User: The target is a polymerase beta nucleotidyltransferase domain-containing protein from the Parcubacteria group, possibly just one domain of it.

Target: MDNMNILLSTDDIALRLKPLMERYGVQYAGVFGSQARGEAKPTSDIDLLVRFTATKSLLELVAIENAMSETVGRKVDLVTERSLHPYLKQNVLRDLKVVYDRS

Starting minibinder: SLLKMIMLRAKRLYNLSRALSLLKRYIAYIENPKIRARLEAVRGELESIIERVKKAGSMEEIEAAYEDAEKLLSENDVANLQ

This is the structural model for those sequences.
Amino acid sequence: MDNMNILLSTDDIALRLKPLMERYGVQYAGVFGSQARGEAKPTSDIDLLVRFTATKSLLELVAIENAMSETVGRKVDLVTERSLHPYLKQNVLRDLKVVYDRS
Amino acid sequence: SLLKMIMLRAKRLYNLSRALSLLKRYIAYIENPKIRARLEAVRGELESIIERVKKAGSMEEIEAAYEDAEKLLSENDVANLQ
């Protein structure tokens, strides 16, 4: 049984998502927001910044987001660099904890 | 069965709603007016497709509407336009 009271570490998230990062062609990814600041609760969403090696359609991004959410057992809010509001970009990058880097 | 149609509709509407949310996020900070206008047209078409899924009377109608959304969003993907 998935224990919804267990707080996943960033390392646990990285380990669980690695096969999907490979499958979907992720160049790099990082968590930000409450997870990255150590303020996440067991039910908190996971904010994930992703850069893909190739362009994804919006429905492809939704499918990847769904697969990642199912794999980690928490809602993943997938954000690409191109979808990030410029005003918020510096804050996101400051908090970013890398969980995958192909390079 | 009716249950299968209800479940399919819910699954498809969830995915379309998420895609609409992402599209709205992209539109909010696109500075190029021609690109913004094109994406606003895509948003309108996607909203119309969502209404078709809501009103569909069969699994076939739900899937046809969803396939139209796949084509629409593959041809007008924001990541491809930037």

Where do they meet?

Expert: Mainly along a target helix exposing hydrophobic L58, L59 and V62, with acidic E65 and D77 nearby, flanked by T55 and the R82 to P86 stretch. The binder contributes helices 1 and 3 and its tail. All structures and outcomes here are computed, not measured in a lab.

User: The first round swaps binder A79Q. What happens?

Expert: The predicted effect is positive, making this the incumbent, the best design so far. Alanine and glutamine both rest against target T55, while binder Y29 loses touch with target S83 and L84. Glutamine may suit this polar edge, but the contacts don't explain the gain.

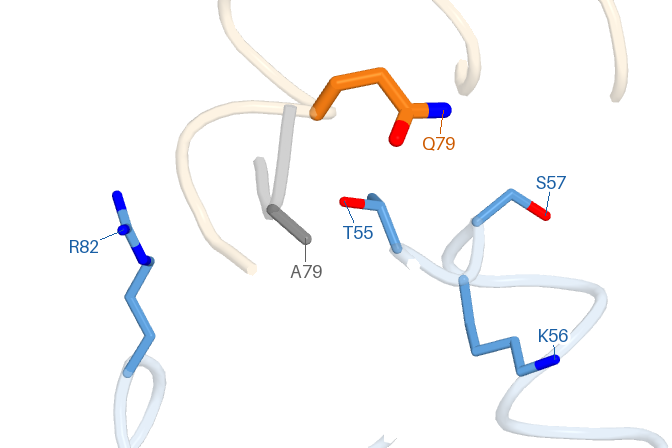
Binder A79Q near target T55, K56, S57 and R82, with the old side chain gray, the new orange and target residues blue. In every panel, a dashed line is a polar contact in that particular model; a bond that most other predictions lack is treated as absent in the text.

User: And S17N, in helix 1?

Expert: It is predicted to bind more tightly and is kept. Neither residue holds a steady target contact, so the effect is probably indirect. The binder's tail rearranges: Q79 replaces N80 in a backbone hydrogen bond with target R82, and binder Q82 leaves target T55 and K56.

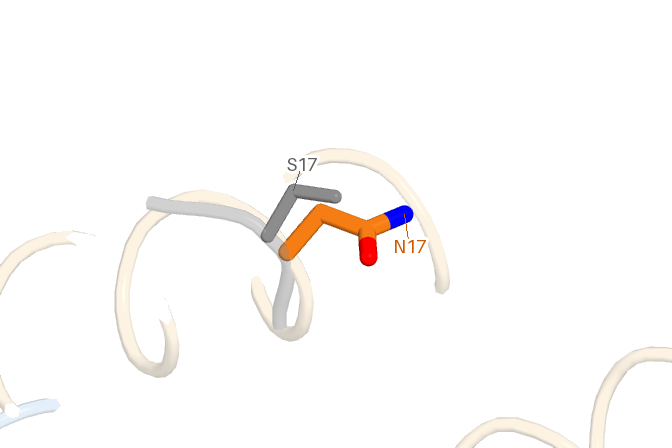
Binder S17N, with no target residue close enough to draw.

User: What about Y26F, in the same helix?

Expert: The predicted effect is strongly negative, so the incumbent stays. Tyrosine lies against target S83, and phenylalanine adds L58 and L61. However, binder L16 and A19 come away from target L59, and Q79 loses its bond to target R82. Without its hydroxyl, the ring may favor the hydrophobic patch and shift the helix.

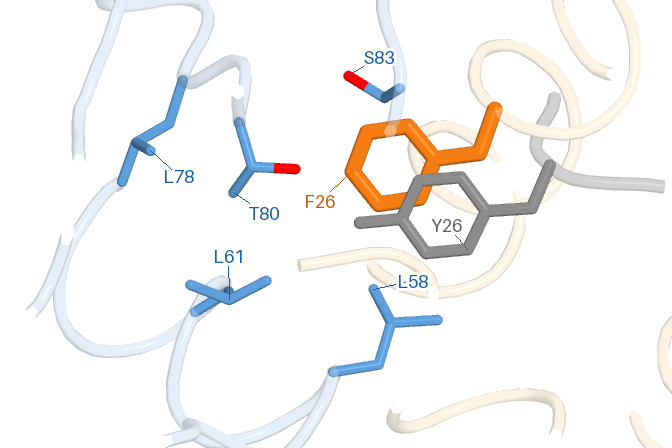
Binder Y26F with target L58, L61, L78, T80 and S83.

User: How does N15Q fare?

Expert: The model expects weaker binding, and the swap is dropped. Asparagine in helix 1 sits against target V62 and hydrogen-bonds to N66, whereas glutamine only grazes target L59 and V62. The extra carbon probably pushes the amide out of register.

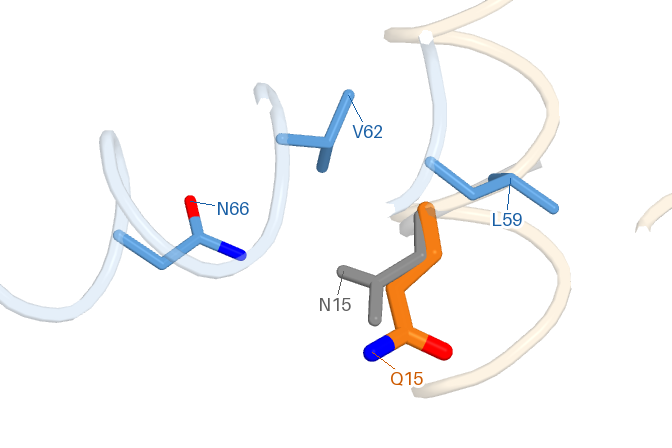
Binder N15Q with target L59, V62 and N66.

User: What do A69L and N80L do together?

Expert: They make binding much less likely, by the model, and are discarded. A69 in helix 3 skims target L59, and N80 in the tail hydrogen-bonds to target T55. Afterward the binder has no reliable placement. Crowding at 69 or lost polarity at 80 could be responsible.

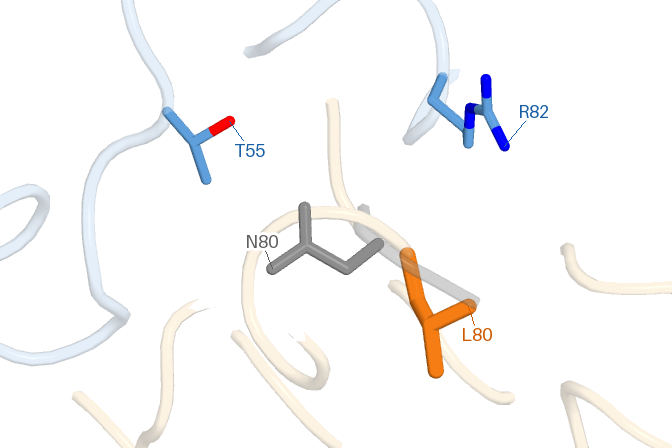
Binder N80L with target T55 and R82.

User: And R18H with E70G?

Expert: The predicted effect is heavily negative, so neither is kept. R18 in helix 1 lies across target V62 and forms salt bridges with target E65 and D77, while binder E70 contacts target L59. The new complex is too uncertain to read. Histidine is shorter and mostly uncharged, and glycine may loosen helix 3, so either could matter.

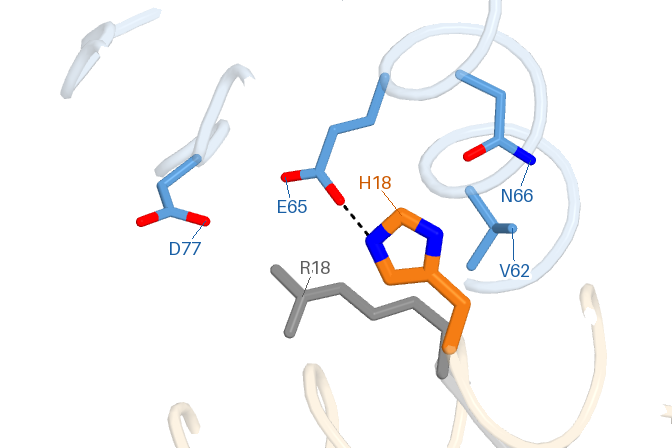
Binder R18H with target V62, E65, N66 and D77.

User: What does R18E do alone?

Expert: Binding is predicted to be far weaker, and the incumbent holds. Arginine's salt bridges give way to no dependable arrangement at all. Glutamate would face the negative charges of target E65 and D77, so repulsion is a likely cause.

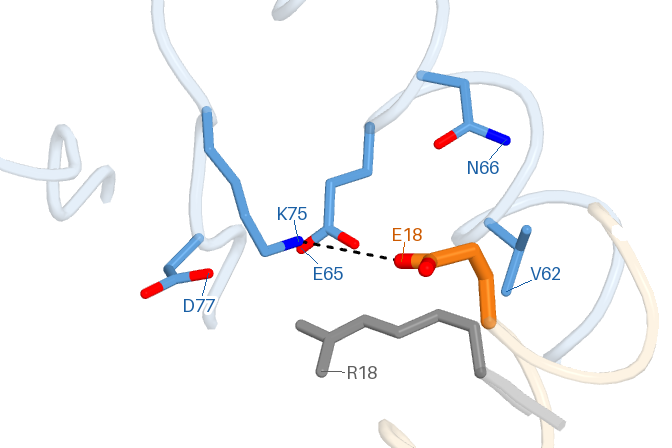
Binder R18E with target V62, E65, N66, K75 and D77.

User: How about Y14N with D77W on the binder?

Expert: This pair is much less likely to bind, by the model, and is set aside. Position 14 in helix 1 brushes target N66 either way. Binder D77 lightly meets target T55 through L58, but tryptophan finds no lasting contact, and Q79's bond to target R82 disappears. A bulky ring may disturb the tail, though the swaps can't be separated.

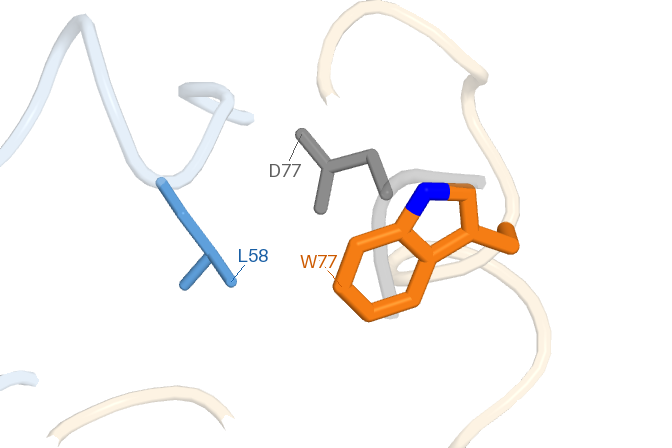
Binder D77W near target L58, with the old binder laid onto the new pose.

User: And R25Y, in helix 1?

Expert: Its predicted effect is negative, so arginine stays. The salt bridge to target D77 is traded for a glancing contact with target L88. Binder Y26 and N80 gain hydrogen bonds to target S83 and R82, while Q79 loses its own. These apparently don't make up for the missing charge pair.

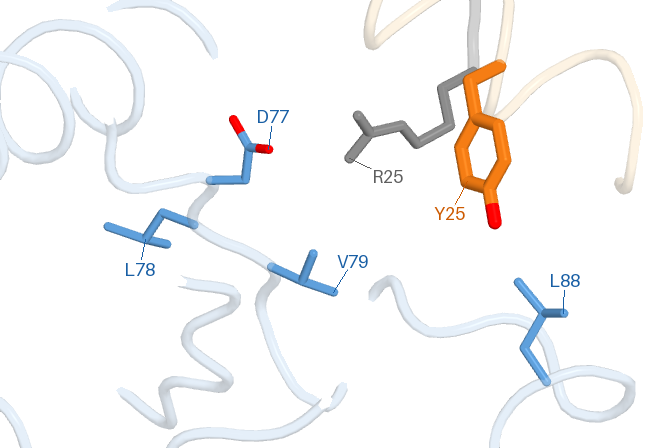
Binder R25Y with target D77, L78, V79 and L88.

User: What happens with R18D?

Expert: It is predicted to bind far more weakly and is rejected. The binder again lacks a settled position. Every replacement at 18 removes a long, positive side chain, suggesting that target E65 and D77 call for both reach and charge.

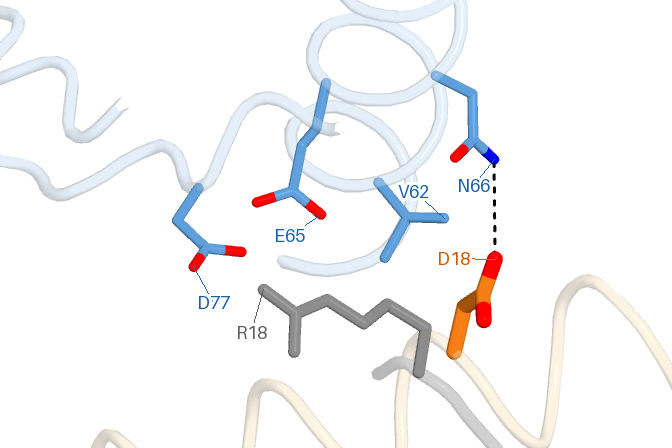
Binder R18D with target V62, E65, N66 and D77.

User: What about neighboring A19I?

Expert: The model finds binding far less likely, leaving the incumbent in place. Alanine nestles against target L59, but with isoleucine no trustworthy complex emerges. There is probably no room for a branched side chain, however hydrophobic.

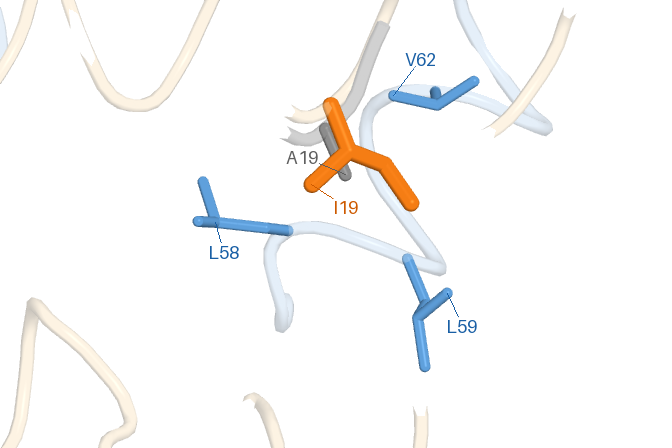
Binder A19I with target L58, L59 and V62.

User: And N80Q, in the tail?

Expert: The predicted effect is neutral, and it isn't adopted. Asparagine's hydrogen bond to target T55 gives way to a faint contact with target R82. Binder Q82 settles against T55, and Q79 loses its bond to R82. The tail seems to have interchangeable arrangements.

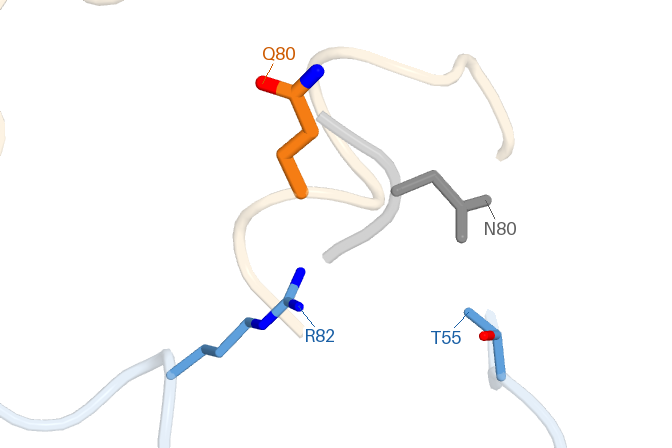
Binder N80Q with target T55 and R82.

User: How does Y29A turn out?

Expert: Tighter binding is predicted, and it becomes the incumbent. Tyrosine, at the end of helix 1, leans on target H85. Alanine meets target S83 instead, as does binder R25 now. Removing the ring may let the helix sit closer.

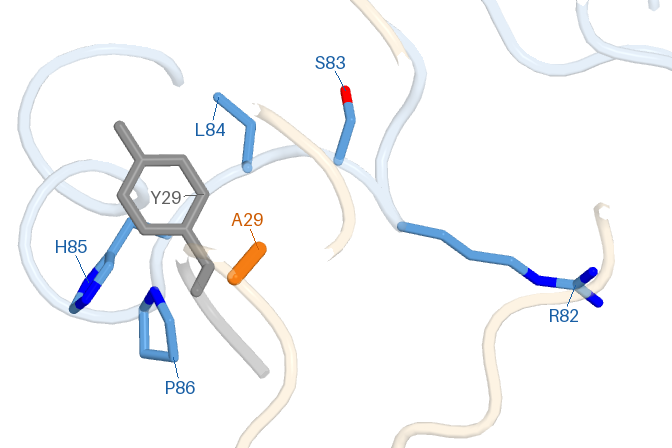
Binder Y29A with target R82, S83, L84, H85 and P86.

User: And L22I?

Expert: Predicted binding is essentially unchanged, so leucine stays. Both isomers press against target L58 from helix 1. Binder A19 shifts from target L59 to L58, and V78 gains L58 as L23 loses it, while R25 leaves target S83. The hydrophobic contacts appear merely redistributed.

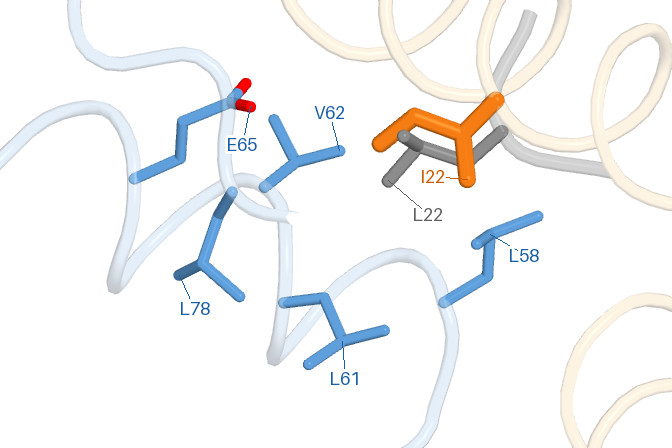
Binder L22I with target L58, L61, V62, E65 and L78.

User: What comes of S21I with I30E?

Expert: The predicted effect is strongly positive, and both carry forward. Position 21 in helix 1 has no steady target contact before or after. Neither does I30, in the following loop, but E30 forms a salt bridge with target R82. Binder D77 gains a hydrogen bond to target T55 and V78 reaches target L58, while R25 leaves target S83. The charge pair is a plausible cause, but neither swap is tested alone.

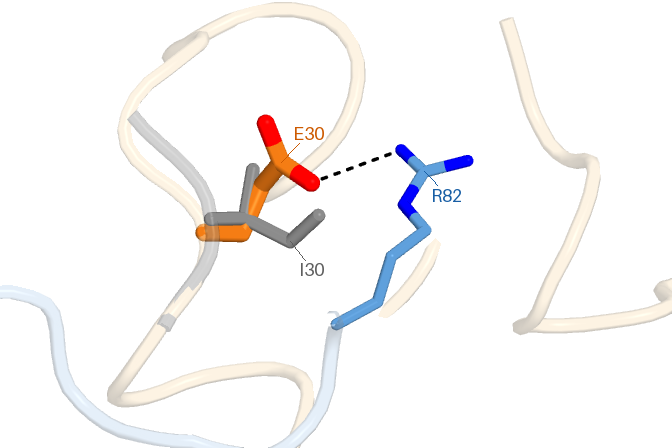
Binder I30E with target R82.

User: And Q79A, restoring the alanine?

Expert: The model predicts little difference, so glutamine remains. Q79 hydrogen-bonds to target K56's backbone and, through its own backbone, to target R82. Alanine only skims target T55 and K56. Binder N80 takes over the R82 bond, and Q82 replaces binder D77 against T55. Glutamine's earlier advantage seems to depend on context.

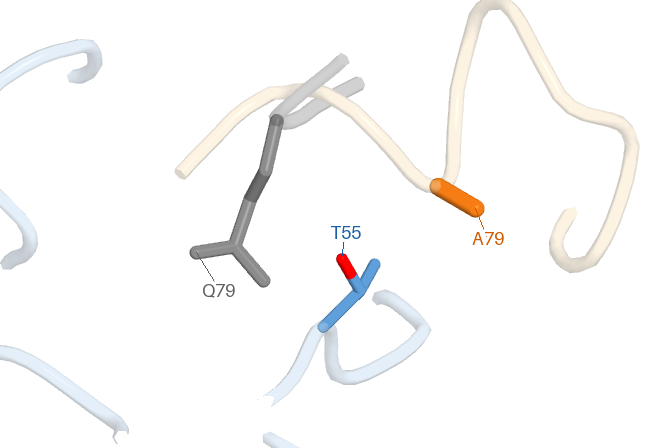
Binder Q79A near target T55, with the old binder laid onto the new pose.

User: Which design is best overall?

Expert: The one carrying S17N, S21I, Y29A, I30E and A79Q. It is much more likely to bind than the start, by the model, and its interface is confidently predicted.

Sequence: SLLKMIMLRAKRLYNLNRALILLKRYIAAEENPKIRARLEAVRGELESIIERVKKAGSMEEIEAAYEDAEKLLSENDVQNLQ

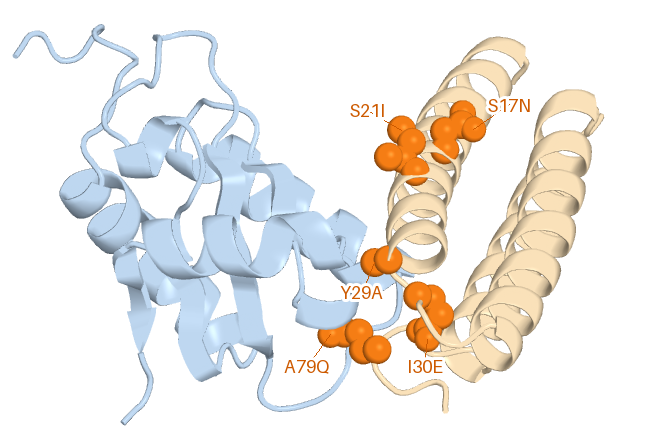
The whole final complex, with the target pale blue, the binder pale orange and side chains that differ from the start as orange spheres.

User: So what does this target want?

Expert: The predictions favor arginines at binder positions 18 and 25, facing the target's acidic E65 and D77. Target L58 and L59 take close hydrophobic cover from binder L16, L23, Y66 and L73, with a small alanine at 19. Asparagine suits 15, bonding to target N66, and tyrosine suits 26, bonding to target T80 in the best design. A small residue is favored at 29, and probably an acid at 30, opposite target R82. The tail accommodates several polar arrangements near target T55.

The predictions argue against acids at 18, bulk at 19, lengthening N15, and removing R25's charge or Y26's hydroxyl. Large hydrophobic additions to the tail also look risky, though they appear only in paired swaps.